Researcher: The target is a GAF domain-containing protein from Roseobacteraceae. Its site mixes greasy helical side chains with charged groups and exposed backbone, so a binder must bury hydrocarbon without stranding polar atoms.

Target sequence: MTDTTQVLAKFTNSLSAATSEEGAFDALCTLIKATVGAKLFTIMSSDTDVMVSRRAYTDDAVNYPTSGEKPIKLDRWFDQVLTRQEAFVSNTLADIDTVFPDAELIGKLGCGSVVNLPLIVGGKVIATMNILHEEGYYTPERVALIHDKLRLPAMATCAVAMLLRD

Starting minibinder, 66 residues: MSEESDEDRVERYRLRRLLLRIMRRFVERYESSPGGSLSDDEWEELSEMIDEIMEELRRRFRRGRP

Predicted structure:
């Protein structure tokens, strides 16, 4: 649709004008919410050389605040997303509960589906873009939209964020 | 003092300009064909350009990590 094209152009202008890491991720968050949709949007920064991650950006600081670096937990999610570099997609709260200890809070926020998209540089995952919505929301069509139109914007945002990081 | 050097300022400008060019090409693809998608070749080219920028950023702003 022409609406997606207009939103991508607006995102590009916002990203070019960003003056802070948070501003860059605000632009991406706006793009995601105007295209594929999300009730919750976060960025987890990852460094698999030293096995730490941190929440670098959130649109819900009350429930999911940004954080300092924490050790990466070696579990099946780590194997799938950080090692095999495959997106994690779940469309039920029950499936989310098998992986995420915060499934109760996720449910309270009206969410029951998730996409964790790895962002890859030099063969390593340097961040994940994490979006959540109601159960059944991330259909194959929405997942395809993410891969086709939203991966490059997410990578570009990470690059701008690094340029603006003090 | 930790003021940014002239070389660093020029490099930041260059990298921002490259990112804008990548995003402009990405948007132009959909402006000419709103329902279309990137070919595999276009995807690879644009993602490699972003990858190169990210690697340069990691080299310049590394905090002593390998």
């Amino acid at each position: 649709m022409t609406d997606t094209t207009q939103v991508l152009a607006k995102f590009t202008n916002s990203l070019s004008a960003a003056t802070s890491e948070e501003g860059a991720f605000d632009a991406l968050c706006t793009l995601i919410k105007a295209t594929v949709g999300a009730k919750l949007f976060t960025i987890m920064s990852s460094d698999t050389d030293v096995m730490v991650s941190r929440r670098a950006y959130t649109d819900d600081a009350v429930n999911y605040p940004t954080s300092g670096e924490k050790p990466i937990k070696l579990d099946r999610w780590f194997d799938q997303v950080l090692t095999r570099q495959e997106a994690f997609v779940s469309n039920t709260l029950a499936d989310i509960d098998t992986v995420f200890p915060d499934a109760e809070l996720i449910g309270k926020l009206g969410c029951g589906s998730v996409v964790n998209l790895p962002l890859i540089v030099g063969g390593k995952v340097i961040a994940t873009m994490n979006i959540l919505h109601e159960e059944g929301y991330y259909t194959p069509e929405r997942v395809a939209l993410i891969h086709d139109k939203l991966r490059l914007p997410a990578m570009a945002t990470c690059a701008v964020a690094m340029l603006l990081r003090d | 003092m930790s003021e940014e050097s002239d070389e660093d300022r020029v490099e930041r400008y260059r990298l921002r300009r490259l990112l804008l060019r990548i995003m402009r090409r990405f948007v132009e693809r959909y402006e000419s064909s709103p329902g279309g998608s990137l070919s595999d070749d276009e995807w690879e080219e644009l993602s490699e350009m972003i990858d190169e920028i990210m690697e340069e950023l990691r080299r310049r702003f590394r905090r002593g990590r390998p």

Modeller: Every structure and binding effect here is a computed estimate, unconfirmed by experiment. Each step is compared with the baseline, the best design so far.

Researcher: The first step is R12Q+M23I+S37R. Binder R12 hydrogen-bonds to target L163's backbone, M23 rests against target F11, P153 and A156, and S37 grazes target D148. What happens?

Modeller: Predicted binding is far weaker. No reliable bound arrangement emerges, so contacts cannot identify the responsible replacement.

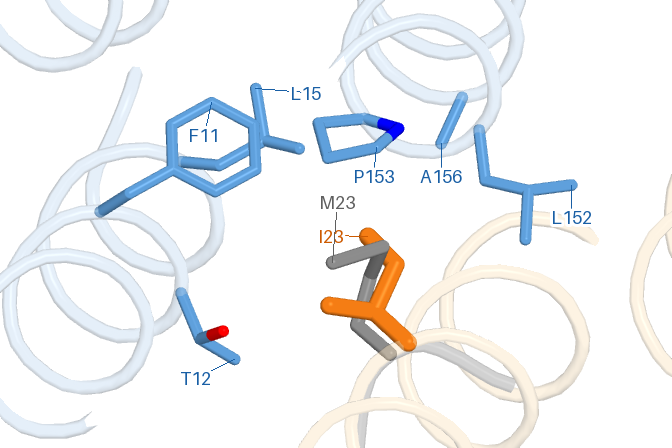
M23I is shown near target F11, P153 and A156, with the old side chain gray, the new orange and target residues blue. Here and below, any dashes link polar atoms that lie close in one sampled model; only those that persist from model to model count as bonds in the text.

Researcher: And R16Q+E31D+I50L? Binder R16 bonds to target S16's backbone, E31 touches target T5, and I50 meets target L152, M155 and A156.

Modeller: This is far inferior by the score. Without a trustworthy pose, the cause stays open.

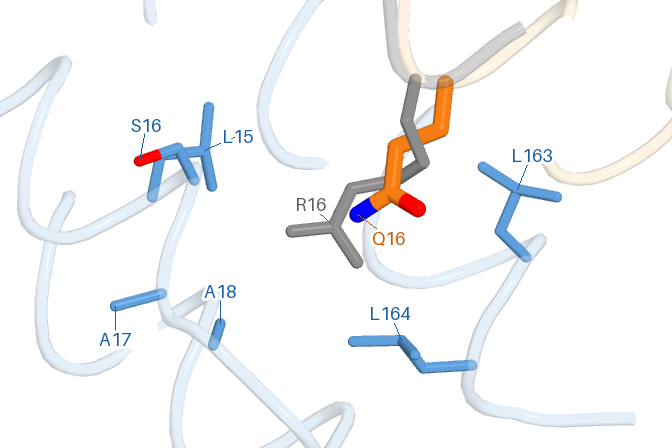
R16Q is shown near target S16 and L163.

Researcher: What about F26K+L57I? Binder F26 lies against target L8, K149, L152 and P153, and L57 against target A159, M162 and L163.

Modeller: Predicted binding is much weaker, and the placement is uncertain. Putting a charge into the ring's largely nonpolar site is plausibly costly, though L57I may contribute.

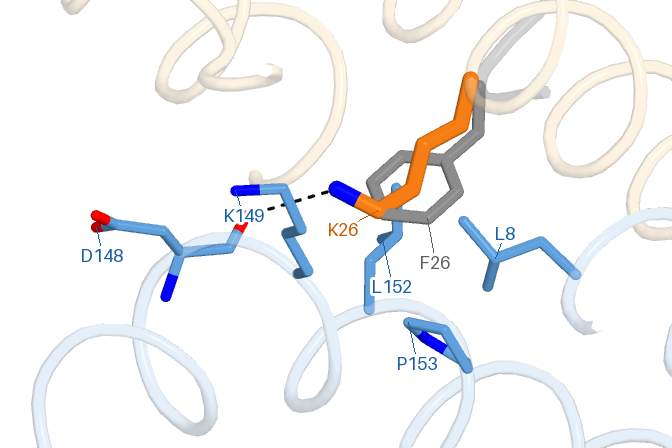
F26K is shown among target L8, K149, L152 and P153.

Researcher: D8E+R16K+E42D preserves every charge. Only binder R16 has steady contacts, with target S16 and L163.

Modeller: It is inferior by the score. K16 keeps both partners and adds a hydrogen bond to target A18's backbone, so the contacts do not explain the decline.

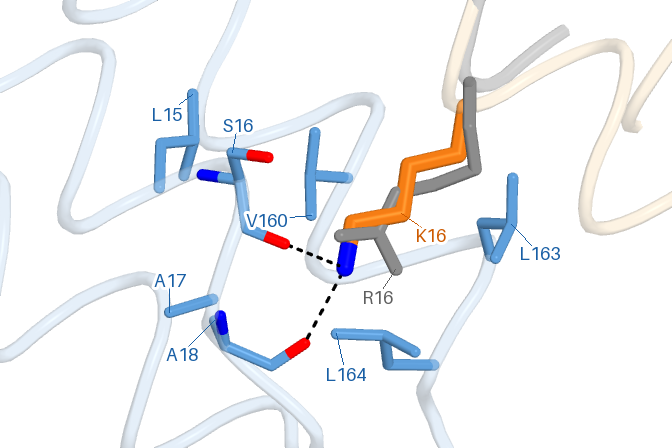
R16K is shown beside target S16, A18 and L163.

Researcher: R16H+M54F changes that same arginine along with binder M54, which touches target V121, C158 and A159 from the second helix.

Modeller: Predicted binding is far stronger, and this becomes the baseline. H16 rests on target V160, while F54 keeps methionine's partners and adds target I126 and M162. Binder R63 gains bonds to the backbone of target M162 and R165. The ring probably fills the hydrophobic patch better, but neither replacement is isolated.

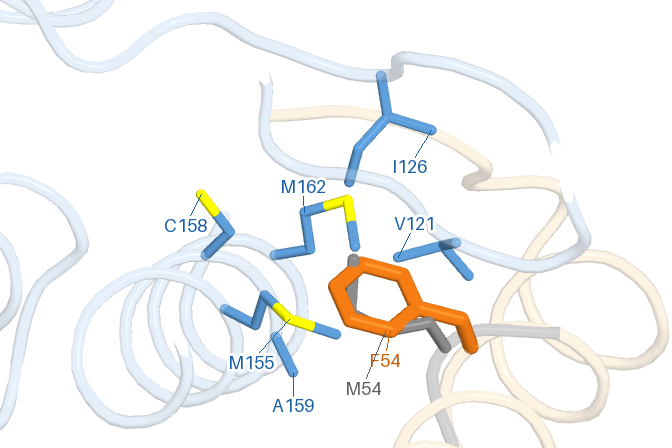
M54F is shown among target V121, I126, C158, A159 and M162.

Researcher: Next is Y30L+P66Q. Binder Y30 bonds to target D148's backbone and leans on target K149. The terminal P66 touches target I126, A127, C158 and M162, its backbone bonding to target S45 and R54.

Modeller: By the score, it is inferior. L30 still reaches target K149 but has no hydroxyl for the hydrogen bond, and Q66 finds no lasting partner. Either loss could matter.

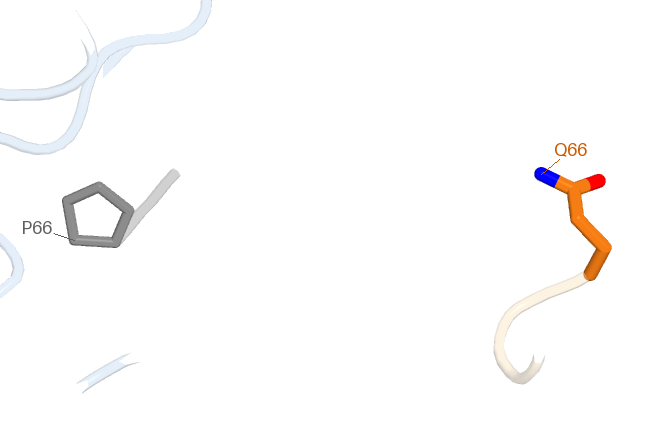
P66Q is shown with the old binder laid onto the new pose and no target residue close enough to draw.

Researcher: And R24Q+P66H? It replaces the same proline, plus binder R24, which only brushes target T12.

Modeller: Predicted binding is weaker. Q24 still brushes that threonine, while H66 holds no steady contact and binder R63 loses target M162. A loosened tail is the likelier cause.

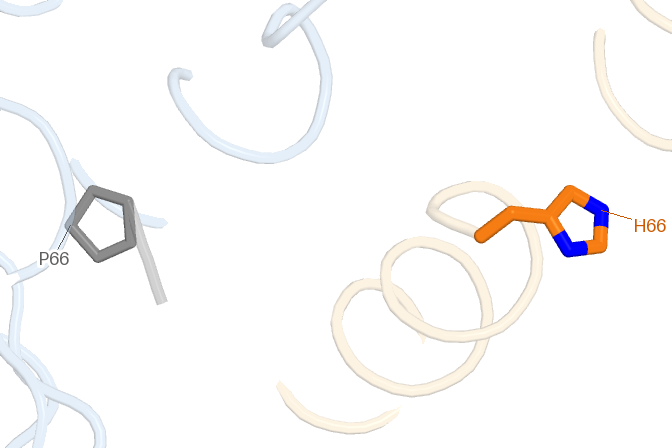
P66H is shown with the old binder overlaid on the new pose and no target residue within drawing range.

Researcher: How does V27T+D51H fare? Binder V27 sits against target L8 and A9, and D51 bonds to target G122's backbone.

Modeller: It is far inferior by the score. T27 only skims its neighbours, whereas H51 keeps the bond and touches target V121. A hydroxyl may suit valine's nonpolar spot poorly, though the histidine could share responsibility.

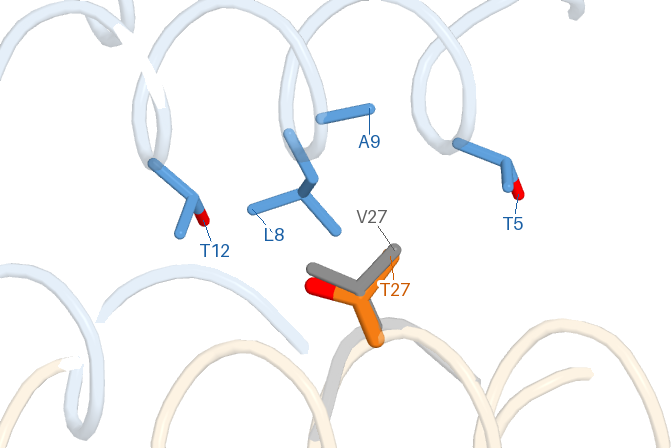
V27T is shown near target T5, L8, A9 and T12.

Researcher: D51Y+R63W changes that aspartate and binder R63, which bonds to the backbone of target M162 and R165 while near the latter's positive charge.

Modeller: Much weaker binding is predicted. Y51 lies against target V121 and G122, and W63 against target I126 and M162, but their predecessors' hydrogen bonds are gone. Aromatic bulk apparently does not compensate.

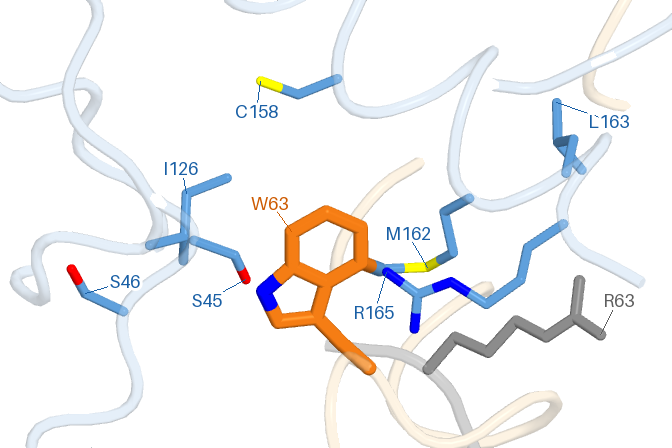
R63W is shown near target I126, M162 and R165.

Researcher: What about Y30L+D51K, where the old residues bond to the backbone of target D148 and G122, respectively?

Modeller: The variant is inferior by the score. L30 touches target K149 and K51 touches target M155. Both bonds disappear, which may explain the result.

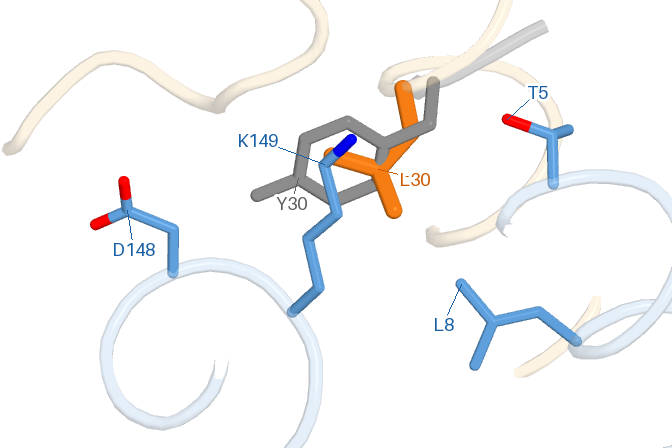
Y30L is shown beside target D148 and K149.

Researcher: I50S+F54W+L57F alters the second helix's face. Binder I50 covers target L152, M155 and A156, while F54 and L57 share target A159 and M162.

Modeller: Predicted binding is far weaker, with no dependable pose. Serine removes hydrophobic surface and the larger rings may crowd each other, but that is conjecture.

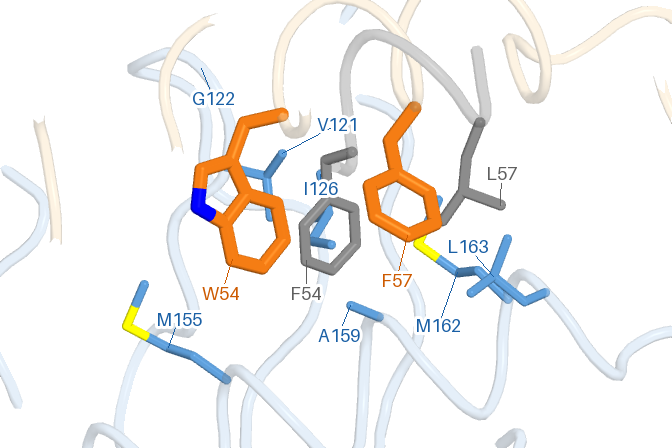
F54W and L57F are shown near target V121, A159, M162 and L163.

Researcher: And L20I+W43Y+I50L? Binder L20 touches target S16, W43 covers target R151, L152 and M155, and I50 sits as before.

Modeller: It is superior by the score and becomes the baseline. I20 adds target L15, Y43 hydrogen-bonds to target R151 and the backbone of target L152, and L50 retains target M155 and A156. Tyrosine may suit this polar edge, although the credit cannot be divided.

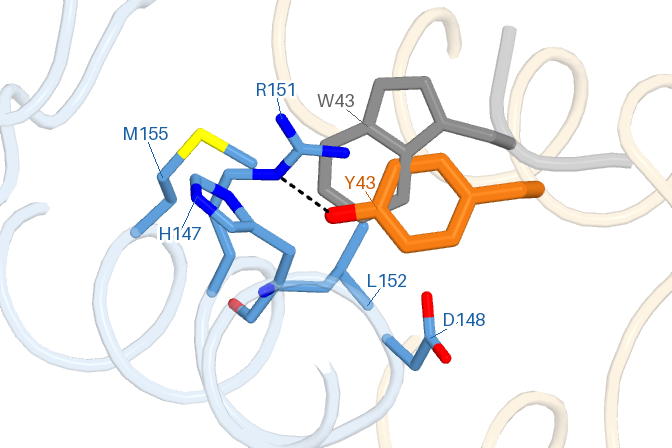
W43Y is shown near target R151, L152 and M155.

Researcher: Consider R17L+M23L+P66H. Binder R17 bonds to target S16, M23 meets target F11, T12, P153 and A156, and P66 now rests on target S45, S46 and V52.

Modeller: Predicted binding is weaker. L23 keeps most of methionine's partners, but L17 and H66 make no steady contact, making them the likelier causes.

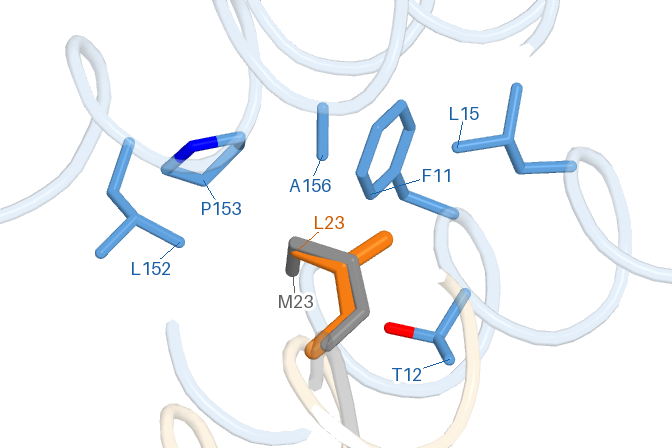
M23L is shown among target F11, T12, P153 and A156.

Researcher: What of F26E+P66H, replacing that proline and the ring against target L8, K149, L152 and P153?

Modeller: By the score it is far inferior, and no convincing complex emerges. Both charges tried at binder position 26 accompany large losses, suggesting a need for nonpolar surface, though neither appears alone.

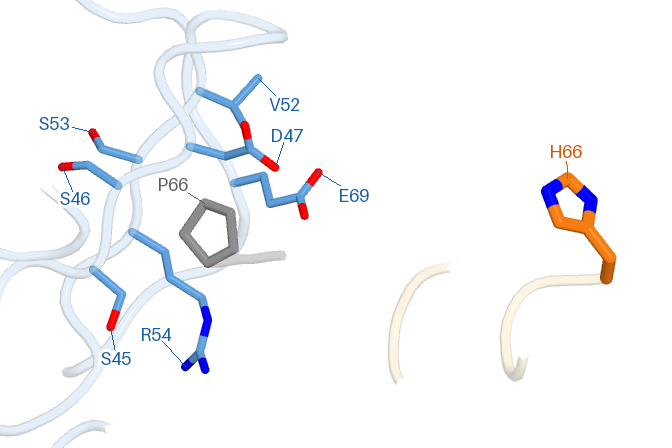
P66H is shown near target S45, S46, V52 and R54, with the variant laid onto the earlier design's pose.

Researcher: And S47D+R58I? Binder S47 grazes target L152 and M155, and R58 forms a salt bridge with target D49.

Modeller: Predicted binding is stronger, so both replacements enter the baseline. Binder D47 forms a salt bridge with target R151, while I58 gives up the old bridge and settles against target V121 and M162. The new charge pair, the extended hydrophobic patch or both may be responsible.

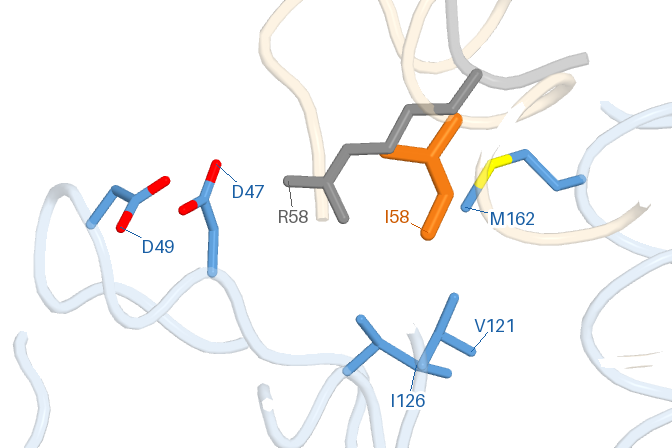
R58I is shown near target D49, V121 and M162.

Researcher: What about R12A+E55Q? Binder R12 touches target L163 and bonds to its backbone, and E55 lies against target V121 and G122.

Modeller: Predicted binding is essentially unchanged, and the baseline stays. A12 scarcely reaches target L163, while Q55 keeps its partners. The arginine's bond seems dispensable here.

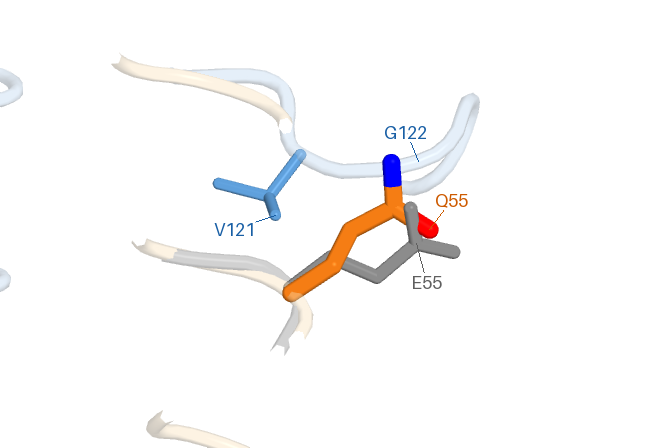
E55Q is shown beside target V121 and G122.

Researcher: Which design is best overall?

Modeller: The one carrying R16H+L20I+W43Y+S47D+I50L+M54F+R58I. It is far superior to the start by the score, with a confidently predicted interface.

Its sequence: MSEESDEDRVERYRLHRLLIRIMRRFVERYESSPGGSLSDDEYEELDEMLDEIFEELIRRFRRGRP

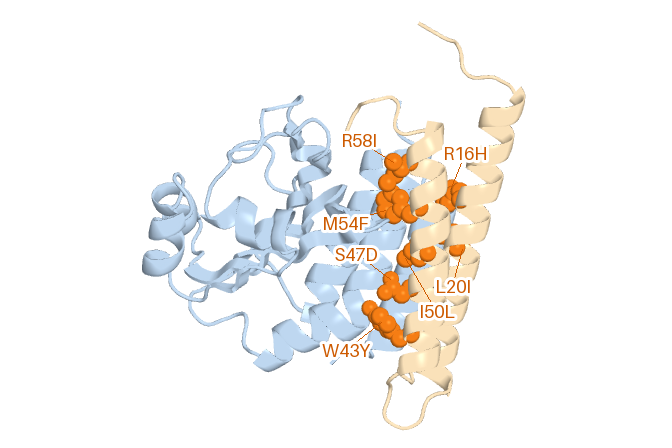
The final complex is shown with the target pale blue, the binder pale orange and side chains differing from the start as orange spheres.

Researcher: What does this target want from a binder?

Modeller: The predictions favor a hydrophobic face spanning both binder helices: M23, F26 and V27 toward target L8 and P153, and L50, F54, L57 and I58 along target L152 to L163 and V121. Around it, they favor matched polar groups: binder Y30 and D51 for target backbone bonds, Y43 and D47 for target R151, and H16 beside target V160. Proline at binder position 66 appears to hold the tail against the target.

They disfavor charge at binder position 26, small polar residues at 27 or 50, enlarging 54 and 57 together, and replacing Y30, D51 or P66. Because every step combines replacements, each of these preferences remains an inference.